Scientist: How does a nanobody grip a site made largely of loops, where charges of both signs lie among greasy side chains? Our target is a 4-fold beta flower domain-containing protein from Campylobacterota, possibly just one domain of it.

The target sequence is MKLNFYDRNGTPYAYSEDGKTLYTFEGRPVAYIDVNDIYAFAGSHLGYFEEGSIWDHHGNMLLFTDMSRFGRGPLKPKRSLRSLKTLKTRKPLKKLKARRPIKPLKSRCWSASSPKEIFLGL

The starting nanobody, numbered sequentially rather than by an antibody scheme, is EVQLVESGGGLVQAGGSLRLFCAASGFTVSDYDVAWLRQAPGKRREWVALIYNNGVTTYADSVKDRFTISRDNAKNTVSLQMNSLKPEDTAIYFCARLEFSGPPLWGQGTQVTVSS

The predicted pose of the binder on its target:
């Protein structure tokens, strides 16, 4: 399953070609999807993948896709054209997953955190 | 031991230029994604520029077209060329090596002060 993930400005931030591993368009592997949970390779829980969108630990939307459900979360902008994909770097081994937190109710707000803060620790 | 050491900071007049250096020891800099961040007094640290191991670069909107991140593999350094400096660029500048196994590895920082 191919997915493109767009930020609050409609700019493509990340993609997945198999519906499991997320990469930046610059080729860095940043996270993986396990059913409805998003994990860093270090094992920390980053958020939830539900209804075609990524939601943070406050129930706020971080990223959305073409499959994002209409009328859920904040008003979504028009999506920009996808960036060209750079050659992927080798993904690291998955470390032991942290305990899954209790999932919050979904809001109509964008996350206060940026994708770089969540996925890169920047 | 693995470490990053920033240098090249100082006092500069608005409109001037400054070049920062991040010297890596204990690892090959081109094997990693490396970022520059900055922290002004009383503010949170903010991302400035990133160079990926494949050489692709990205910039924060506030510094785009004024700052250039580059890598010198022979010297095992990453640098940040800062042109058209503004007082708002005054901060401690840090380089960071991105990690897959945990938080980024940070340097100690170098002070940049831009006077009006």
């Amino acid at each position: 399953m191919k997915l493109n993930f767009y930020d609050r400005n409609g700019t493509p931030y990340a993609y997945s070609e198999d519906g499991k591993t997320l990469y930046t368009f610059e080729g860095r592997p940043v996270a993986y999807i396990d059913v409805n949970d998003i994990y860093a390779f270090a094992g920390s829980h980053l958020g939830y993948f539900e209804e075609g969108s990524i939601w943070d630990h406050h129930g706020n939307m971080l990223l959305f896709t073409d499959m994002s459900r209409f009328g859920r979360g904040p008003l979504k902008p028009k999506r920009s054209l996808r960036s060209l994909k750079t050659l992927k770097t080798r993904k690291p081994l998955k470390k032991l997953k942290a305990r899954r937190p209790i999932k919050p109710l979904k809001s109509r707000c964008w996350s206060a955190s940026s994708p770089k803060e969540i996925f890169l620790g920047l | 031991e693995v470490q990053l050491v920033e240098s090249g900071g100082g006092l500069v007049q608005a409109g001037g230029s400054l070049r920062l250096f991040c010297a890596a020891s204990g690892f090959t800099v081109s094997d990693y994604d490396v970022a520059w961040l900055r922290q002004a007094p009383g503010k949170r640290r903010e991302w400035v520029a990133l160079i990926y191991n494949n050489g692709v670069t990205t910039y924060a909107d506030s510094v785009k077209d004024r700052f250039t991140i580059s890598r010198d593999n022979a010297k095992n350094t990453v640098s940040l060329q800062m042109n058209s400096l503004k007082p708002e660029d005054t901060a401690i500048y840090f380089c960071a090596r991105l990690e897959f196994s945990g938080p980024p590895l940070w340097g100690q920082g170098t002070q940049v002060t831009v006077s009006s």

Colleague: All the structures and outcomes here are computed, not measured. Each mutant is built on the best design so far, the reference, and compared with it.

Scientist: Say whether Glu99Asp, in the binder's CDR3, raises predicted binding.

Colleague: It doesn't; it lowers it sharply. Glu99 hydrogen-bonds to the target's Arg28 through its backbone, which Asp could also offer. The mutant has no reliable pose, so contacts can't explain the loss.

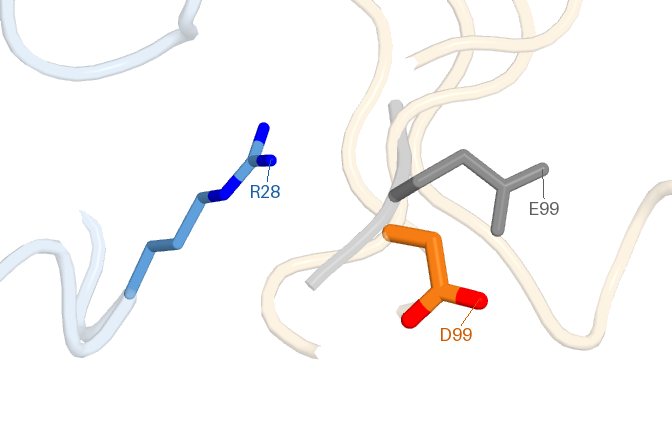
Glu99Asp beside target Arg28, with the old side chain gray, the new one orange and target residues blue. The close-ups each come from a single predicted structure, whose polar contacts are dashed; only those that persist from model to model count as bonds in the text.

Scientist: Does the Ala35Met mutant, in CDR1, still hold onto the target as well?

Colleague: No, it is predicted to hold on far less well. Ala35 rests against the target's Leu122, and the mutant finds no convincing placement. Perhaps that spot has too little room for methionine.

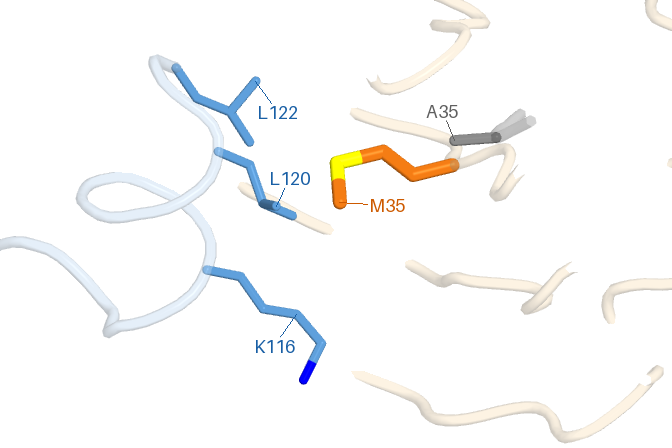
Ala35Met with target Lys116, Leu120 and Leu122.

Scientist: True or false: Val56Ile, in CDR2, strengthens binding.

Colleague: True, predicted binding improves. Val56 lies against the target's Glu26, and Ile keeps that contact while also reaching Thr86. The extra carbon probably covers a little more surface. This becomes the reference.

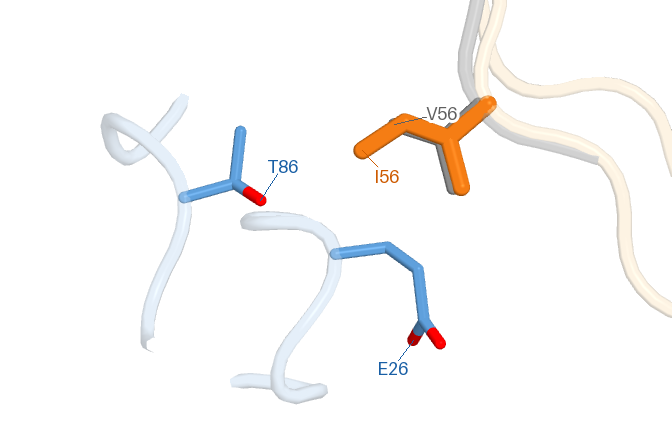
Val56Ile with target Glu26 and Thr86.

Scientist: How's binding affected by Leu98Ile, in CDR3?

Colleague: Negatively, and the predicted drop is large. Both side chains touch the target's Arg28, Leu120 and Leu122, but the binder's Phe100 loses its backbone hydrogen bond to the backbone of target Ala42. Branching closer to the main chain may disturb this version of the loop.

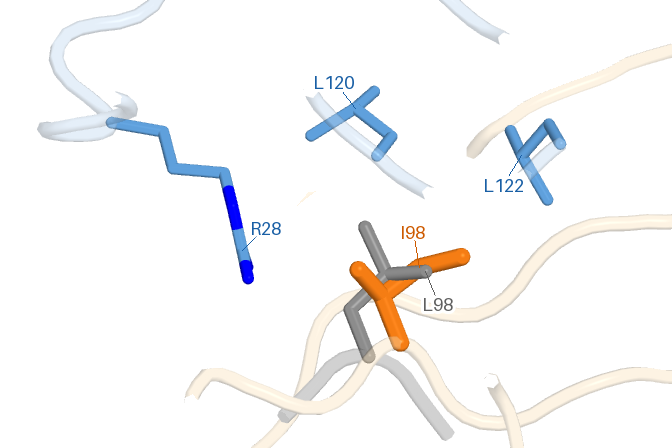
Leu98Ile with target Arg28, Leu120 and Leu122.

Scientist: How does Leu98Ile/Glu99Asp/Phe100Tyr fare against the reference?

Colleague: It fares better in the prediction and becomes the reference. Phe100 lay against the target's Arg28, Pro29 and Pro92 and bonded to Ala42; Tyr100 lies against Arg28, Val30 and Leu120. Ile98 keeps only Leu120, and Asp99 has no lasting contact. The binder's Asn53 gains a hydrogen bond to Arg28, its Trp47 backbone bonds to Glu117, and its Ser101 meets Pro92. Meanwhile its Ala35 leaves Leu122, and its Asn54 and Ile56 leave Glu26.

Two of these mutations were very costly alone, so the loop seems to settle differently as a unit. We can't credit any single one.

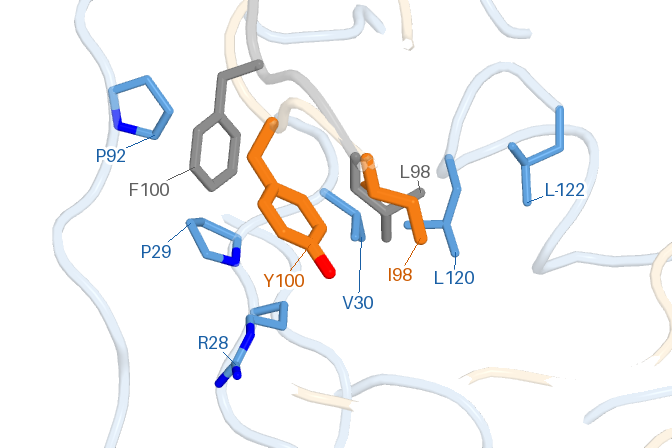
Phe100Tyr and Leu98Ile with target Arg28, Pro29, Val30, Pro92, Leu120 and Leu122.

Scientist: Say whether Ala96Gly, at the base of CDR3, raises binding.

Colleague: It doesn't; predicted binding is flat, so the reference stays. Ala96 only grazes the target's Leu122, and Gly makes no lasting contact. The binder's Ala35 and Trp47 pick up Leu122 as Pro104 leaves it, while Ile98 loses Leu120 and Trp47 its bond to Glu117. These shifts may roughly cancel.

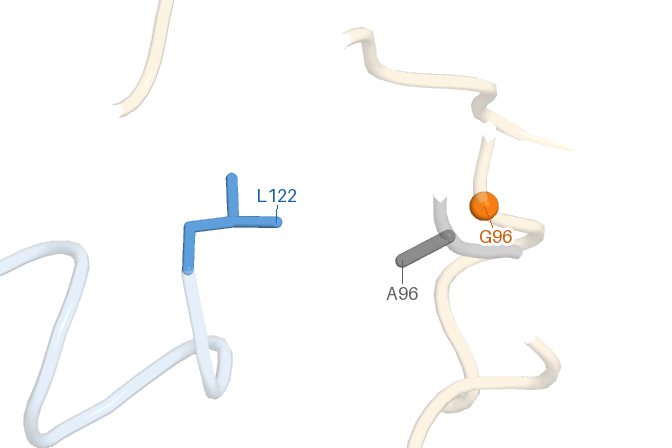
Ala96Gly beside target Leu122.

Scientist: Does the Leu50Glu mutant, in CDR2, hold on as well as the reference?

Colleague: Yes, and even better by prediction. Leu50 hardly reaches the target's Lys116 and Leu120, whereas Glu forms a salt bridge with Lys116. The binder's Arg45 also gains a hydrogen bond to the Leu122 backbone, though Trp47 loses its bond to Glu117 and Tyr52 its bond to Glu26. Trading an underused greasy group for a matching charge likely explains the gain. This is the new reference.

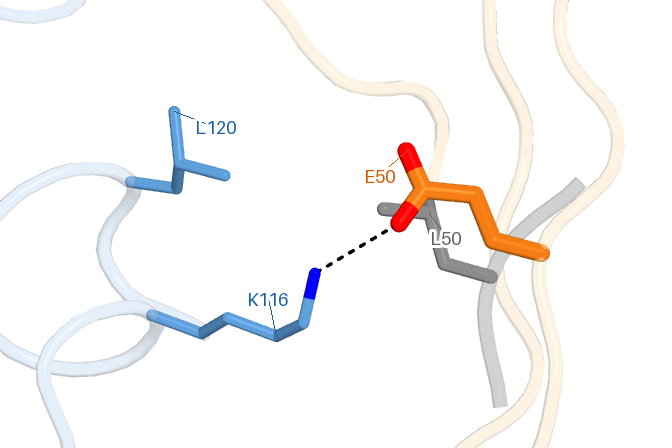
Leu50Glu with target Lys116 and Leu120.

Scientist: True or false: Asp99Glu/Tyr100Phe/Gly102Asn, all in CDR3, strengthens binding.

Colleague: False; predicted binding gets much weaker. Residue 99 has no stable contact either way. Phe100 gives up tyrosine's seat on the target's Arg28, Val30 and Leu120, and merely brushes Arg28 and the surface around Pro29 and Pro92. Gly102 skimmed Ala42, and Asn hydrogen-bonds to Lys95. However, the binder's Arg44, Arg45 and Ser101 lose contacts with Ala112, Leu122 and Pro92, respectively. The looser ring is a plausible cause, but it isn't isolated here.

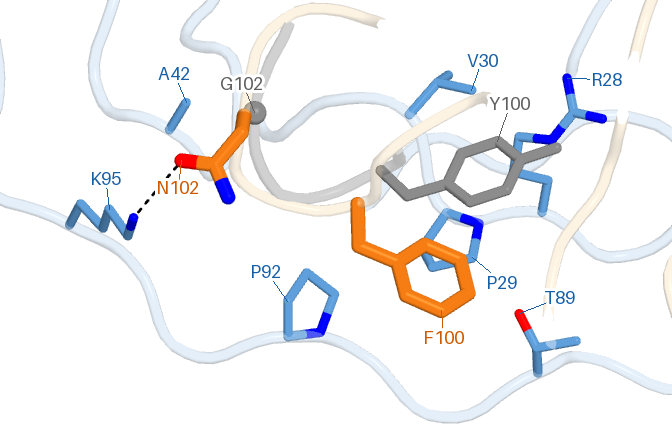
Tyr100Phe and Gly102Asn with target Arg28, Pro29, Val30, Ala42, Thr89, Pro92 and Lys95.

Scientist: How's binding affected by Tyr100Glu?

Colleague: Negatively, by a wide predicted margin. Glu100 forms a salt bridge with the target's Arg28 and touches Pro29 and Pro92, but leaves Val30 and Leu120. The binder's Glu50 also pairs with Arg28, while Asn53 loses its bond there, Ser101 leaves Pro92 and Arg44 leaves Ala112. Extra charge pairing apparently can't replace a ring covering nonpolar surface.

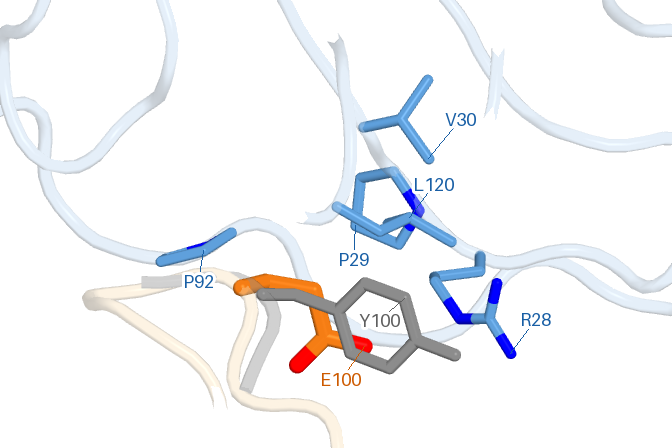
Tyr100Glu with target Arg28, Pro29, Val30, Pro92 and Leu120.

Scientist: How does Tyr52Val, in CDR2, compare with the reference?

Colleague: It fares worse in the prediction. Tyr52 spans the target's Glu26 and Arg28, while Val touches only Glu26. An aromatic face suits arginine's flat, charged end, and valine is probably too short to reach it.

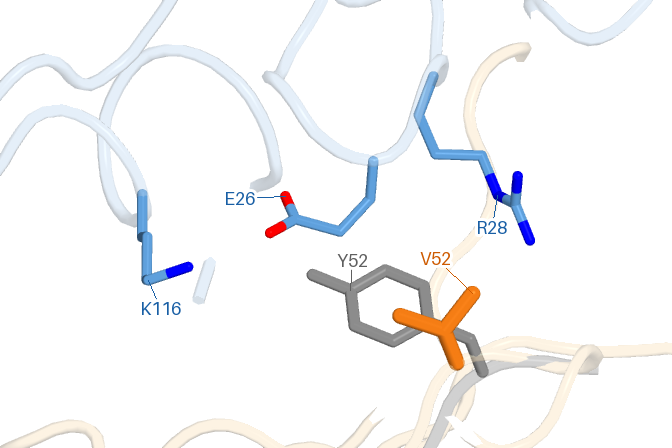
Tyr52Val with target Glu26, Arg28 and Lys116.

Scientist: Say whether Glu50Tyr/Asn53Tyr/Tyr100Gln, spanning CDR2 and CDR3, raises binding.

Colleague: It doesn't; predicted binding falls steeply. Tyr50 lies against the target's Lys116 and Leu120 but can't form the salt bridge. Tyr53 touches Arg28 and Thr89 in place of asparagine's hydrogen bond to Arg28. Gln100 makes only glancing contacts and misses Val30. The binder's Tyr52 and Trp47 gain hydrogen bonds, but its Asp33, Ser101 and Pro104 lose packing. With so much changed, the blame can't be assigned.

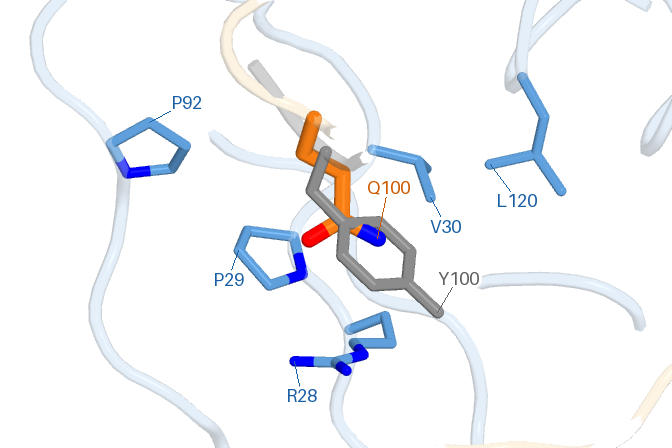
Tyr100Gln with target Arg28, Pro29, Val30, Pro92 and Leu120.

Scientist: Does the Ile98Asp mutant still hold onto the target as well?

Colleague: No, its predicted hold is far weaker, with no trustworthy pose. In the reference, Ile98 sits against the target's Leu120 and Leu122. A carboxylate there would probably have to shed water with only hydrocarbon in return.

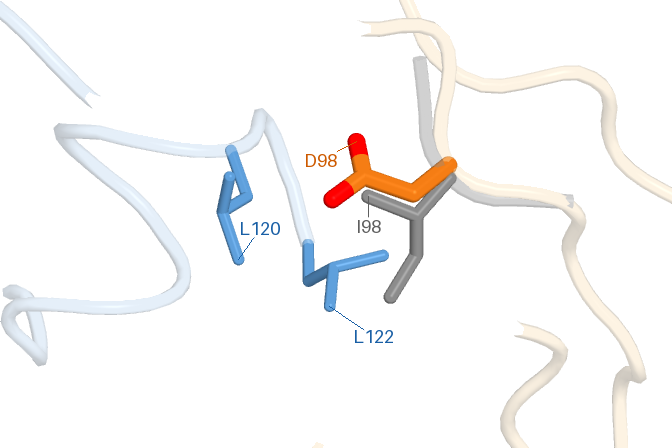
Ile98Asp, laid onto the earlier design's pose, with target Leu120 and Leu122.

Scientist: True or false: Tyr100Leu strengthens binding.

Colleague: False; binding is predicted to get weaker. Leu touches the target's Arg28 and Pro29 but misses Val30 and Leu120. As with Glu100, the binder's Asn53 loses Arg28 and Ser101 loses Pro92, despite Glu50 pairing with Arg28 and Tyr52 bonding to Glu26. Leucine costs less than glutamate, so nonpolar character may help, but tyrosine's shape and reach seem to matter too.

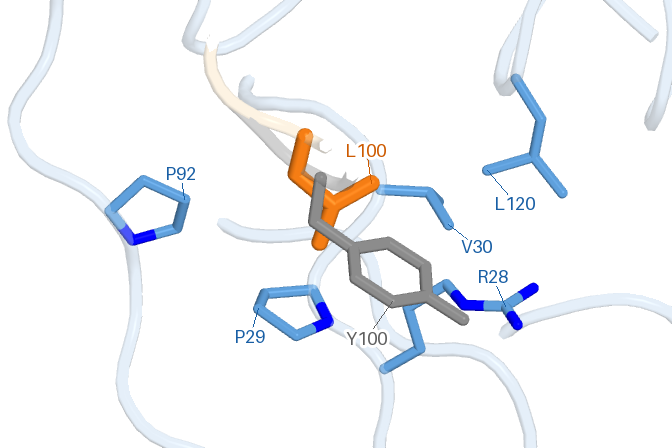
Tyr100Leu with target Arg28, Pro29, Val30, Pro92 and Leu120.

Scientist: How's binding affected by Ile56Phe?

Colleague: It isn't, really, according to the prediction. By now Ile56 only skims the target's Thr86, and Phe leans on Glu26 instead. The position seems to have room for a ring without profiting from it, so Ile stays.

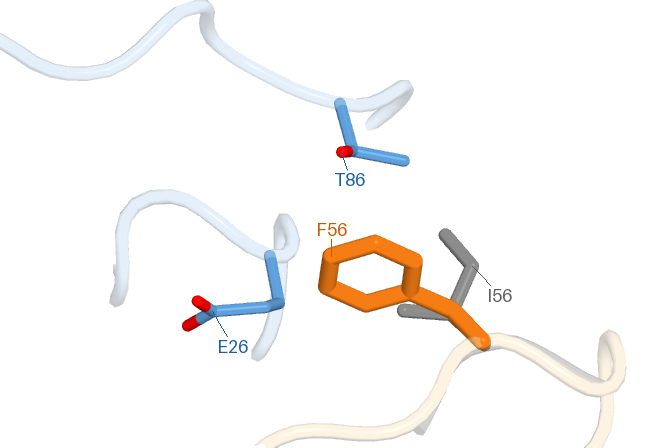
Ile56Phe with target Glu26 and Thr86.

Scientist: How does Asp33Trp, in CDR1, fare against the reference?

Colleague: It fares far worse in the prediction. Asp33 presses against the target's Arg28 and forms a salt bridge with it, while the mutant has no dependable pose. Lost charge, added bulk or both could be responsible.

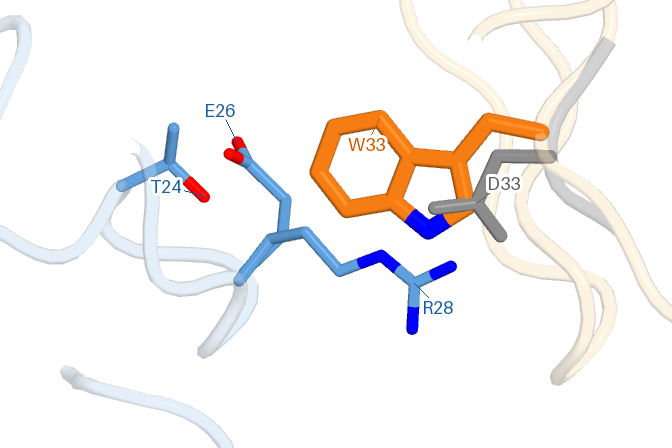
Asp33Trp with target Thr24, Glu26 and Arg28.

Scientist: Say whether Ser101Asn, in CDR3, raises binding.

Colleague: It doesn't; computed binding is about level, and Ser stays. Ser101 touches the target's Pro92. Asn keeps that, adds Phe41 and Lys95, hydrogen-bonds to the Ala42 backbone, and bonds to Lys95 through its own backbone. The contacts don't explain why this brings no gain.

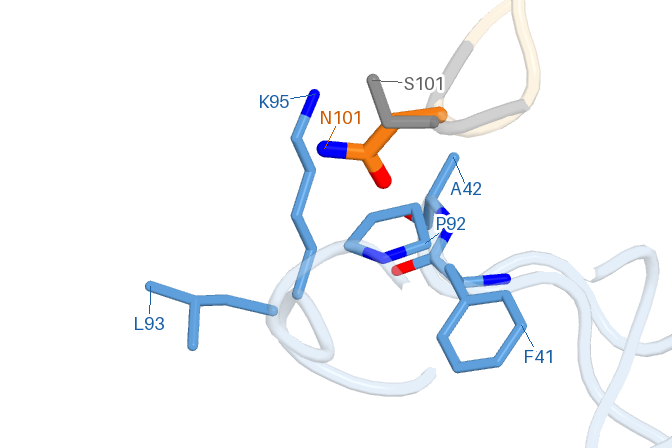
Ser101Asn with target Phe41, Ala42, Pro92, Leu93 and Lys95.

Scientist: Which design comes out best overall?

Colleague: The one carrying Leu50Glu/Val56Ile/Leu98Ile/Glu99Asp/Phe100Tyr. It is predicted to bind far better than the start, and its modelled interface is confident.

Its sequence is EVQLVESGGGLVQAGGSLRLFCAASGFTVSDYDVAWLRQAPGKRREWVAEIYNNGITTYADSVKDRFTISRDNAKNTVSLQMNSLKPEDTAIYFCARIDYSGPPLWGQGTQVTVSS

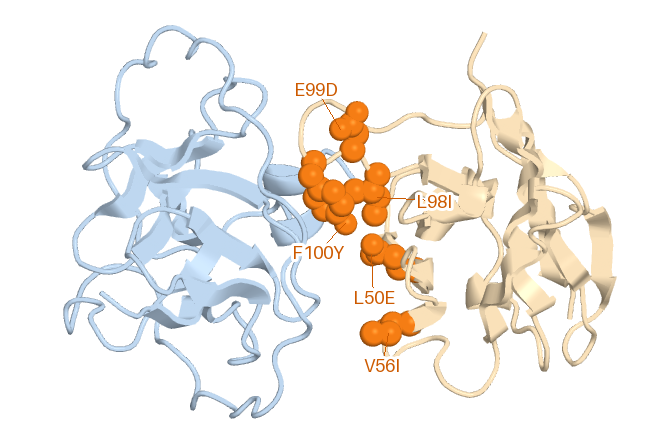
The whole final complex, with the target pale blue, the binder pale orange and side chains that differ from the start as orange spheres.

Scientist: So what does this target want from a binder?

Colleague: The predictions favor surrounding the target's Arg28 with an acid at binder position 33, a hydrogen-bonding Asn53, and the rings of Tyr52 and Tyr100. Tyr100 also covers Val30 and Leu120, and no replacement tried for it does as well. They favor another acid at position 50, facing the target's Lys116, with the binder's Trp47 alongside.

The target's Leu120 and Leu122 call for nonpolar company: Ile98 meets both, and the binder's Leu37, Pro104 and Trp106 gather around Leu122. The framework adds polar contacts too, with Arg44 pairing with the target's Glu117 and Arg45 bonding to the Leu122 backbone. Positions 56, 96 and 101 tolerate some change.

The predictions argue against bulk at 33 or, in the starting design, at 35, against charge at 98, and against dropping the ring at 52 or 100. They favor treating 98 to 100 as a unit, because Ile98 and Asp99 each fare badly alone yet help make up the preferred loop with Tyr100.